# Substitutions in an antibody Fv against a Schlafen AlbA-2 domain

The target was a bacterial Schlafen AlbA-2 domain-containing protein: MKSETNRIEYKQQLINDLEKEAVAFLNYHEGGIIYIGINKTGKVVGVSDTDGDMLKIKDRLKNNIMPSCTGLFDVAVENLESKDLIKITLASGTEKPY

The starting Fv, with heavy (H:) and light (L:) chains each numbered sequentially: VH: QITLKESGPTLVKPTQTLTLTCTFSGFEGSILVSMISWIRQPPGKALEWLASIYFIHGDKNNPSLKSRLTVTKDTSKNQVVLTMTNMDPVDTATYYCARNKKVSGGFFVIDVWGQGTLVTVSS VL: DIQMTQSPSSLSTSVGDRVTITCRASQGISNALAWYQQKPGKAPKLLIYAASTLQSGVASRFSGSGSGTDFTFTISSLQPEDVATYFCQQYYRNPYTFGQGTKLEIK

Backbone model:
């Protein structure tokens, strides 16, 4: 999924507030990007269980956001500085507000 | 201390391509929390944002100039390059590169500017 | 595009006076608004971002307020070194437009 957004968030690890962050971007006119595996100072720390975290992210975004954002997000692995990260790309939602 | 310096020609002829290089240094922390922007200011007129480039992600261009602009990065040299095709006398301006810092909400705001370079487009 | 309209376009006042400059966005921009100072012959300097957050190292006499479309920049007590042009910029929607500037002079 290609994004034209000017909004990017960094998270060191998968957090309990994922849906809140995603909702902010779904309600924004350009969506947004969340990187998991980067801390708040921009240091690349990586994700130890990318497959497990990707499944959790997909399930949470699919099931815990109303209205449905199916088709409005993408979850991919990226390698940076020899570490795996998870990139979550959120499109602008079609049924705002979320 | 964060510094940015613009370099390139100061005089170009109409229809030529302008290439400007921004060389930067002194970024504390990771470059990933930063991006570089290009801005210009015609003499006595308002500032105009041209383009920005994220170090972890791609670039974004002013739609009115999109067909004329290319921005590339070379992190090994601490450089960002602006290329602008088909220059015209109305493009005469001081060209700045600048650093944006990440702020709340995932936005980026320009917080440090280069000193700028005047580019004159004249026959 | 979001037009940013500043008022006034120029202002001449005395040291110690309170200065107020306004910036109006043609569409809502939340608080995604910055204020810059540009002294003659120099590059701009960030003073305020997020409408009201003072940039580190900037004097406390500078302040900002507003949200949505109407924003205000204030110098509580004008100093001689504040002679400059002041610009607002929205960073909410591409293209990230600047106001036309307010030239501030001391009479």
């Amino acid at each position: 999924m290609k994004s034209e957004t000017n909004r990017i968030e960094y998270k060191q690890q998968l957090i309990n507030d994922l849906e809140k962050e995603a909702v902010a971007f779904l309600n924004y006119h350009e969506g947004g990007i969340i990187y998991i595996g980067i801390n708040k100072t921009g240091k690349v720390v990586g994700v130890s269980d990318t497959d497990g975290d990707m499944l959790k992210i997909k399930d949470r975004l699919k099931n815990n956001i109303m209205p449905s954002c199916t088709g409005l997000f993408d979850v991919a692995v990226e390698n940076l500085e020899s570490k795996d990260l998870i990139k979550i790309t959120l499109a602008s939602g079609t049924e705002k507000p979320y | 201390q964060i510094t940015l310096k613009e370099s390139g020609p100061t005089l170009v002829k109409p229809t030529q391509t302008l290439t400007l290089t921004c060389t930067f240094s002194g970024f504390e922390g990771s470059i990933l929390v930063s991006m570089i922007s290009w801005i210009r200011q015609p003499p006595g007129k308002a500032l105009e944002w041209l383009a920005s480039i994220y170090f972890i992600h791609g670039d974004k261009n002013n739609p009115s100039l999109k067909s004329r602009l290319t921005v590339t990065k070379d992190t090994s040299k601490n450089q960002v390059v602006l290329t602008m095709t088909n220059m015209d006398p109305v493009d005469t301006a001081t060209y700045y590169c600048a650093r944006n810092k990440k702020v709340s909400g995932g936005f980026f705001v320009i917080d440090v500017w280069g000193q700028g370079t005047l580019v004159t487009v004249s026959s | 595009d979001i037009q940013m309209t500043q008022s006034p376009s120029s202002l001449s006042t005395s040291v110690g006076d309170r200065v107020t400059i306004t910036c109006r966005a043609s569409q809502g921009i939340s608080n995604a608004l910055a204020w810059y100072q540009q002294k003659p012959g120099k590059a701009p300097k960030l003073l305020i971002y997020a409408a009201s957050t003072l940039q580190s190292g900037v004097a406390s006499r500078f302040s900002g307020s507003g949200s949505g479309t109407d924003f205000t920049f204030t110098i509580s007590s004008l100093q001689p070194e504040d002679v400059a042009t002041y610009f607002c910029q929205q960073y909410y929607r591409n293209p990230y437009t600047f106001g036309q500037g307010t030239k501030l002079e001391i009479k």

None of these binders was made or assayed; all structures and outcomes were computed.

## Variant 1: H:H57D

In CDR-H2, H:His57 hydrogen-bonded to the backbone of target Ser3 and rested against Ile33. After H:H57D, the binder was predicted to bind about as before, and the parent sequence stayed.

The aspartate only grazed target Ile33, Tyr35 and Lys87. Either the histidine contributed little, or new packing elsewhere on target Tyr10 and Thr41 compensated.

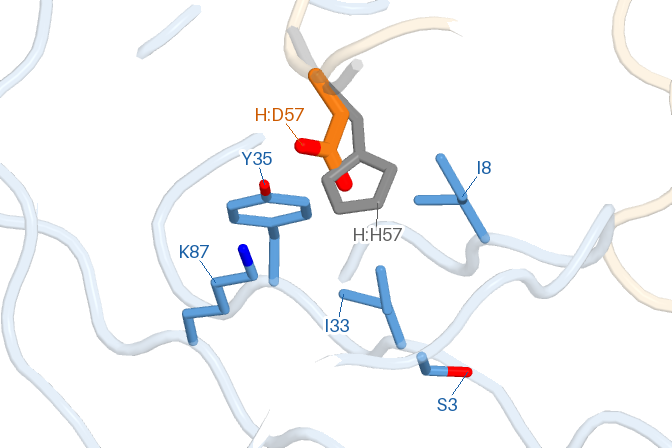
H:H57D near target Ser3, Ile33 and Lys87, with the old side chain gray, the new one orange and target residues blue. Here and below, any dashes link polar atoms that lie close in one sampled model; a bond that most other predictions lack is treated as absent in the text.

## Variant 2: H:I56F + H:G106Q + H:F107L

H:Ile56 touched target Tyr35 and Leu80. In CDR-H3, the H:Gly106 backbone hydrogen-bonded to target Ile8 and Glu9, while H:Phe107 lay against Asn6, Arg7 and Tyr28. The combination was strongly unfavorable for predicted binding and was dropped.

No reliable complex emerged. A side chain at H:106 may have disrupted the backbone pairing, but no substitution could be blamed individually.

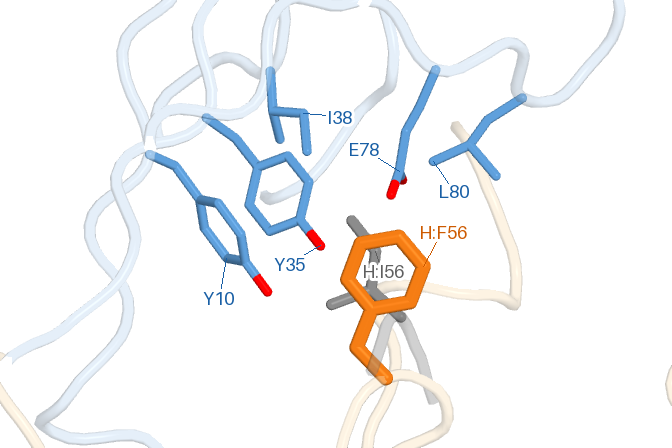
H:I56F with target Tyr10, Tyr35 and Leu80.

## Variant 3: H:G105E + H:G106L + L:Y92L + L:Y96N

The glycine backbones bonded to target Arg7, Ile8 and Glu9. In CDR-L3, L:Tyr92 contacted target Tyr28 and His29, and L:Tyr96 bonded to target Asn6. This variant's computed affinity was far lower than that of the parent sequence, which was retained.

The binder could not be placed with confidence. Crowding against the target strand was one plausible cause, and losing two aromatic rings another.

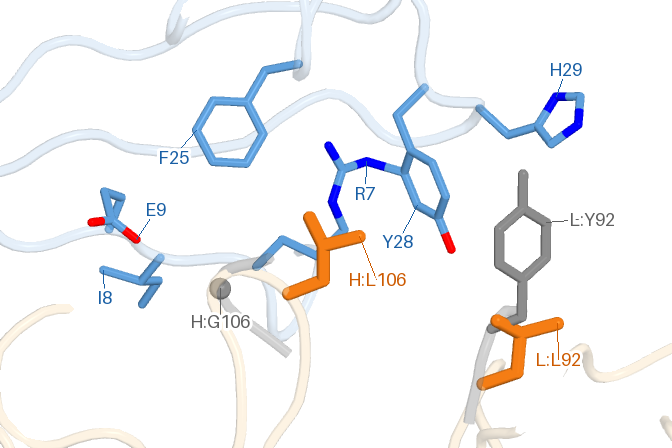
H:G106L and L:Y92L with target Ile8, Glu9, Tyr28 and His29.

## Variant 4: H:H57D + H:D59P + H:K60R

H:His57 contacted target Ser3 and Ile33, while H:Asp59 had no stable partner. H:Lys60 bonded to the backbone of target Glu4 and formed a salt bridge with Glu30. With these substitutions, contact with the target was expected to strengthen, and the variant became the parent sequence.

H:Arg60 gave up the salt bridge but bonded to the backbones of both target Glu4 and Thr5, a role suited to arginine's several hydrogen-bond donors. H:Pro59 made no lasting contact, though it may have stiffened the loop. Since H:H57D alone had been neutral, the gain probably required one or both of its companions.

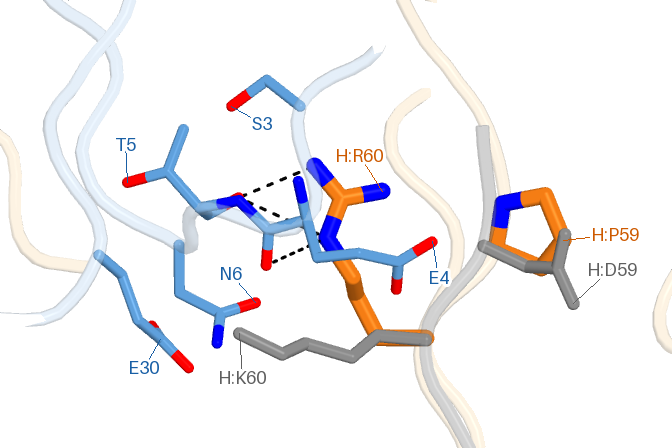
H:K60R and H:D59P with target Glu4, Thr5 and Glu30.

## Variant 5: H:L32F + H:K102V + H:F108N

H:Leu32 touched target Leu80 and Glu81, H:Lys102 paired with target Glu9 and lay against Tyr10, and H:Phe108 met target Ile8. Together, the substitutions yielded a much looser predicted binder and were discarded.

The Fv adopted a different pose, with H:Phe32 on target Glu30 and the altered CDR-H3 residues around target Phe73 and Asp74. Removing a charge and an aromatic ring together may have loosened that loop's hold on its original strand.

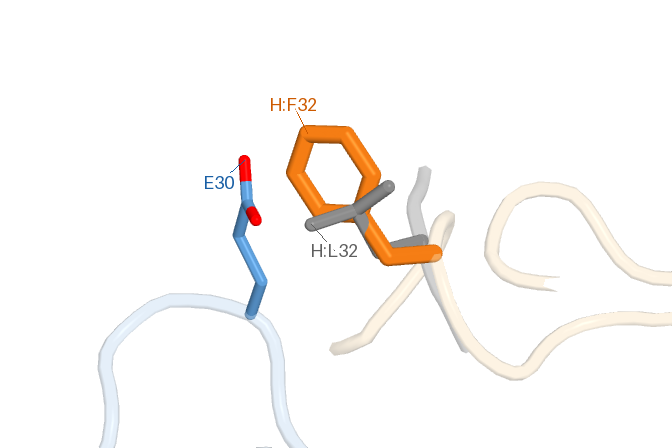
H:L32F near target Glu30, with the old binder superposed on the new pose.

## Variant 6: H:L32F + H:D57N + H:G105K + H:G106E

H:Leu32 lay against target Leu80 and Glu81, H:Asp57 only brushed the surface, and the glycines bonded along target Arg7 to Glu9. Relative to the parent sequence, this set greatly weakened the modelled association and was not kept.

No dependable pose was found. Glutamine, leucine and glutamate at H:106 had now all accompanied large losses, suggesting a limit on space regardless of polarity, although none was tried alone.

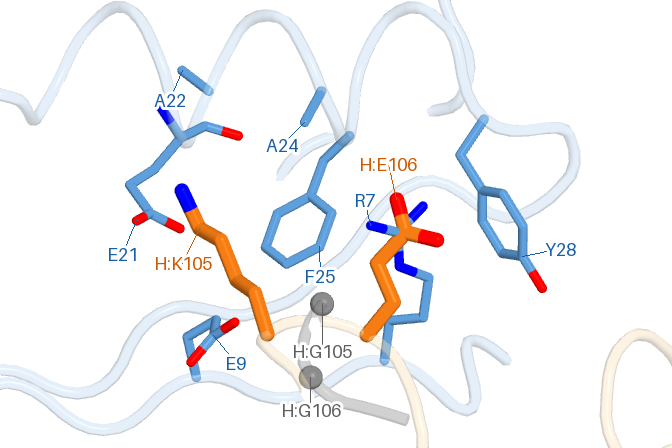
H:G106E and H:G105K near target Arg7, Glu9 and Phe25, with the variant superposed on the earlier pose.

## Variant 7: H:V33L

In CDR-H1, H:Val33 contacted target Tyr10, Ile38 and Gly42. After H:V33L, the binder was predicted to bind more tightly, and the substitution was carried forward.

Leucine kept target Tyr10 and Gly42 and exchanged Ile38 for Thr41. Nearby, H:Leu32 left target Leu80 and gained a backbone hydrogen bond to Tyr10. The longer hydrophobic side chain probably seated CDR-H1 better against the target loop.

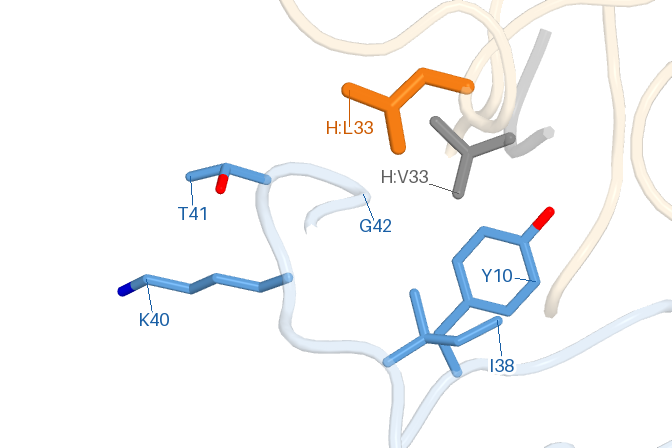
H:V33L with target Tyr10, Ile38, Thr41 and Gly42.

## Variant 8: H:R60Y + H:G105D + L:Y96D

H:Arg60 bonded to target Glu4 and Thr5, H:Gly105 to target Arg7, and L:Tyr96 to target Asn6. The set was highly unfavorable for computed binding, so the parent sequence stood.

The pose was too uncertain to interpret. Preserving H:Gly106 was apparently insufficient when three other contacts with the target's N-terminal stretch were altered.

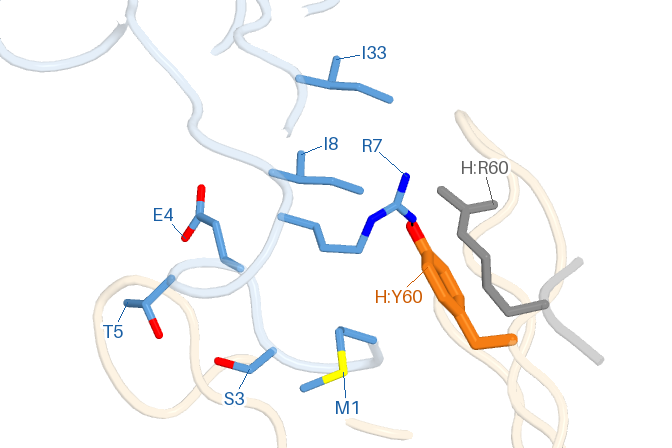
H:R60Y with target Ser3, Glu4 and Thr5.

## Variant 9: H:K102H

H:Lys102 formed a salt bridge with target Glu9, bonded to the Ile8 backbone and touched Tyr10. The variant's predicted affinity was lower than that of the parent sequence, and lysine was retained.

Histidine preserved the latter two contacts but lost the salt bridge. Being shorter and mostly uncharged, it is a poorer partner for glutamate, which likely explained the decline.

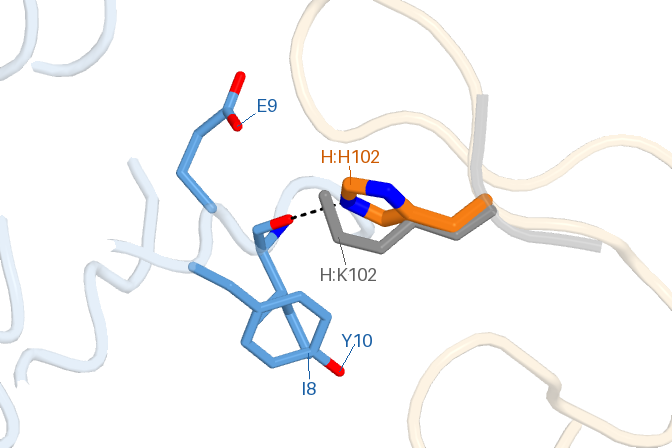
H:K102H with target Ile8, Glu9 and Tyr10.

## Variant 10: H:I56N

H:Ile56 now sat among target Ile8, Tyr10 and Tyr35. With H:I56N, contact with the target was expected to weaken sharply, and the variant was set aside.

Asparagine touched target Tyr35 and bonded to it through its own backbone, but lost Ile8 and Tyr10. A polar amide was probably a poor cover for this hydrophobic patch.

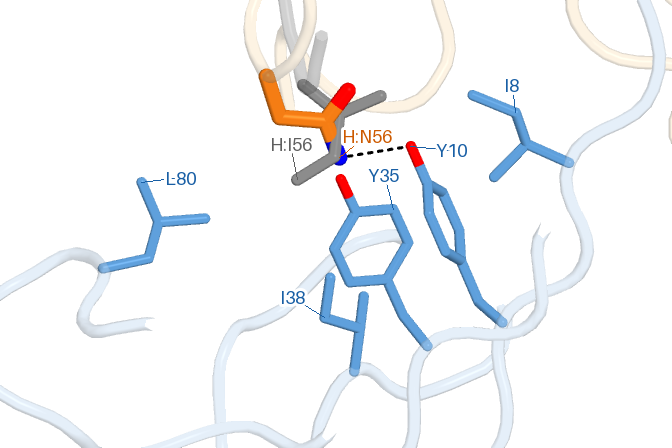
H:I56N with target Ile8, Tyr10 and Tyr35.

## Variant 11: H:L32F + H:I56L + H:R60Y

H:Leu32 contacted target Tyr10, H:Ile56 covered the hydrophobic patch, and H:Arg60 bonded to target Glu4 and Thr5. These substitutions yielded a far looser binder in the prediction and were rejected.

H:Phe32 moved to target Leu80. H:Leu56 touched target Tyr35 and Leu80 but lost Ile8 and Tyr10, and H:Tyr60 kept only one of arginine's two backbone bonds. Shape may therefore have mattered alongside hydrophobicity at H:56, though the three effects were inseparable.

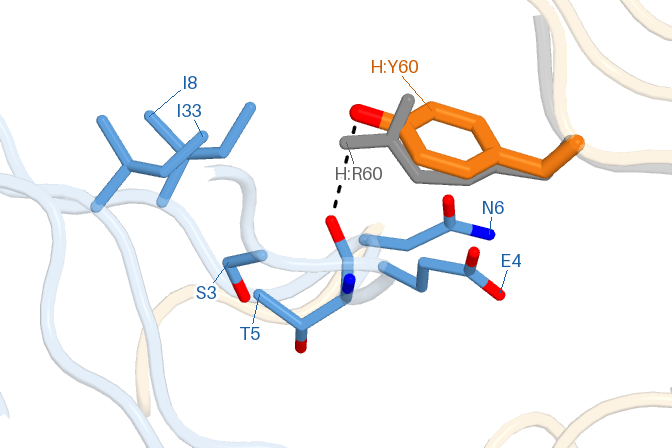
H:R60Y with target Glu4, Thr5 and Asn6.

## Variant 12: H:Y54F + H:F107Y + L:Y96L

H:Tyr54 rested on target Ile8, H:Phe107 met target Asn6, Arg7 and Tyr28, and L:Tyr96 bonded to target Asn6. The set left the modelled association essentially unaltered, and the parent sequence remained.

H:Phe54 kept target Ile8 and added Asn6, H:Tyr107 kept only target Arg7, and L:Leu96 had no steady contact. The L:Tyr96 hydrogen bond seemed dispensable here, perhaps because the conservative aromatic exchanges preserved enough packing.

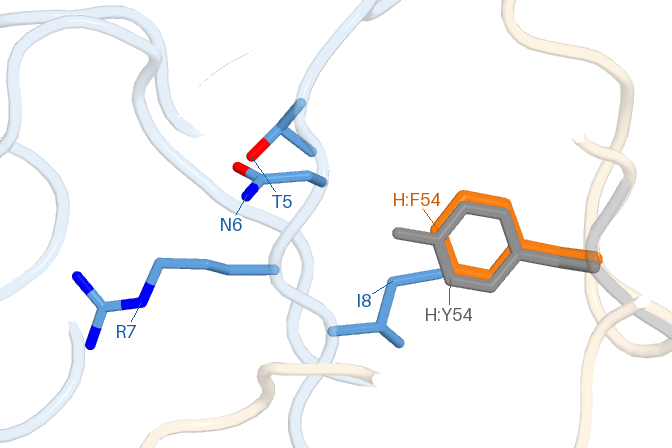
H:Y54F with target Asn6 and Ile8.

## Variant 13: H:N100L

H:Asn100, in CDR-H3, had no persistent contact with the target. After H:N100L, the binder was predicted to bind more loosely, so asparagine stayed.

Leucine made no such contact either, so the interface did not explain the loss. An effect on loop shape was possible.

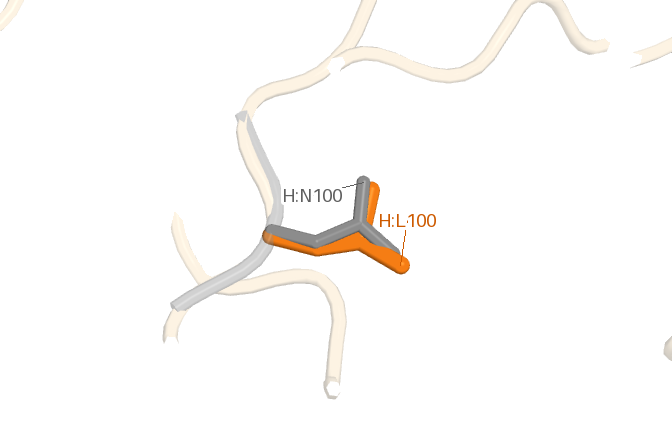
H:N100L, with no target residue near enough to draw.

## Variant 14: H:S30D + H:M35A + H:K102H + L:Y96L

H:Ser30 bonded to the backbone of target Gly42, and H:Met35 had no regular target partner. H:Lys102 engaged target Ile8, Glu9 and Tyr10, and L:Tyr96 contacted target Asn6. The combination strengthened the predicted association and became the parent sequence.

H:Asp30 merely skimmed target Thr41, H:His102 again lacked the salt bridge, and H:Ala35 and L:Leu96 made no steady contacts. However, H:Phe108 gained packing against target Ile8 and Tyr10, and H:Leu32 regained target Leu80. Since H:K102H alone had been unfavorable, its companions probably compensated, perhaps because smaller side chains let the loops resettle.

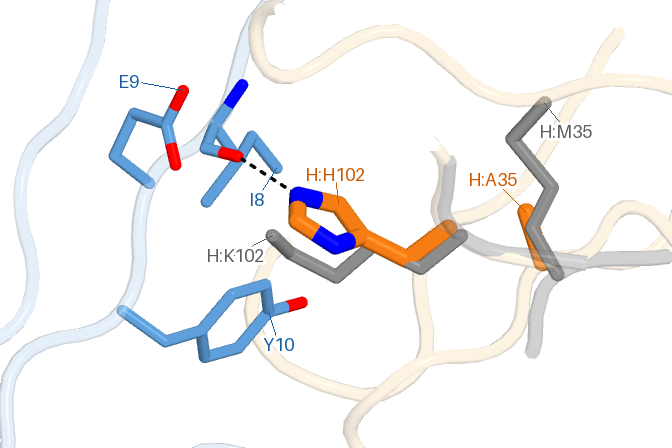
H:K102H and H:M35A with target Ile8, Glu9 and Tyr10.

## Variant 15: H:L33E + H:D57I + H:G105Y + L:R93L

H:Leu33 touched target Tyr10, Thr41 and Gly42, and H:Asp57 now formed a salt bridge with target Lys87. H:Gly105 and L:Arg93 bonded to target Arg7 and His29, respectively. The variant's computed affinity was far lower, and it was not adopted.

No trustworthy pose resulted. Charge at a packing site, bulk in place of glycine and the loss of two polar partners could each have contributed.

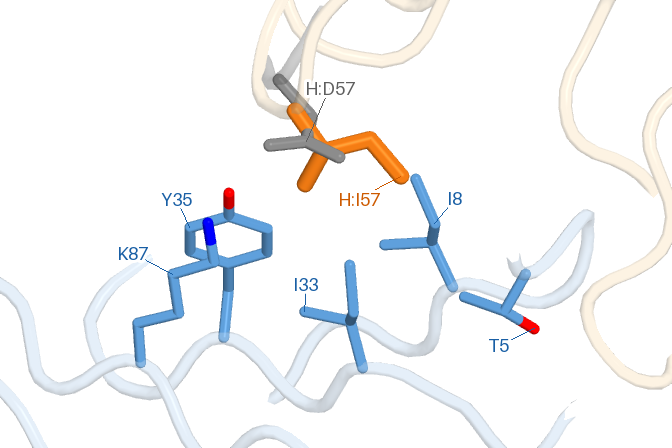
H:D57I near target Ile33, Tyr35 and Lys87, with the variant superposed on the earlier pose.

## The final design

Variant 14 was the best overall, with much stronger predicted binding than the starting Fv. It carried H:S30D + H:V33L + H:M35A + H:H57D + H:D59P + H:K60R + H:K102H + L:Y96L.

Its sequence: VH: QITLKESGPTLVKPTQTLTLTCTFSGFEGDILLSAISWIRQPPGKALEWLASIYFIDGPRNNPSLKSRLTVTKDTSKNQVVLTMTNMDPVDTATYYCARNKHVSGGFFVIDVWGQGTLVTVSS VL: DIQMTQSPSSLSTSVGDRVTITCRASQGISNALAWYQQKPGKAPKLLIYAASTLQSGVASRFSGSGSGTDFTFTISSLQPEDVATYFCQQYYRNPLTFGQGTKLEIK

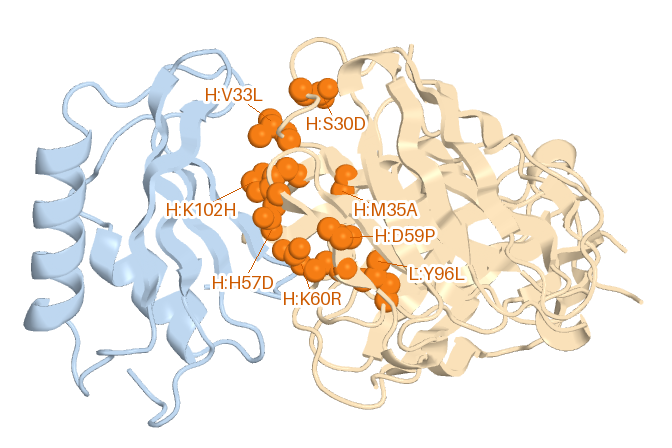
The final complex, with the target pale blue, the binder pale orange and side chains changed from the start as orange spheres.

## What the target wanted from a binder

The predictions favored backbone hydrogen bonds from H:Gly105 and H:Gly106 to target Arg7 through Glu9, together with hydrophobic cover over target Ile8, Tyr10 and Tyr35. Single substitutions supported isoleucine at H:56 and leucine at H:33. Aromatic rings at H:54, H:107 and H:108 completed the packing along the strand.

Around this core, the favored design placed H:Arg60 against the backbone of target Glu4 and Thr5, H:Asp57 beside target Lys87, and L:Tyr92 and L:Arg93 on target Tyr28 and His29. At H:102, lysine was preferred in the direct comparison, and histidine was accepted only alongside other changes.

The predictions disfavored asparagine at H:56 and leucine at H:100. They also argued against replacing either CDR-H3 glycine: every variant that did so lost a reliable pose, although each carried other substitutions too.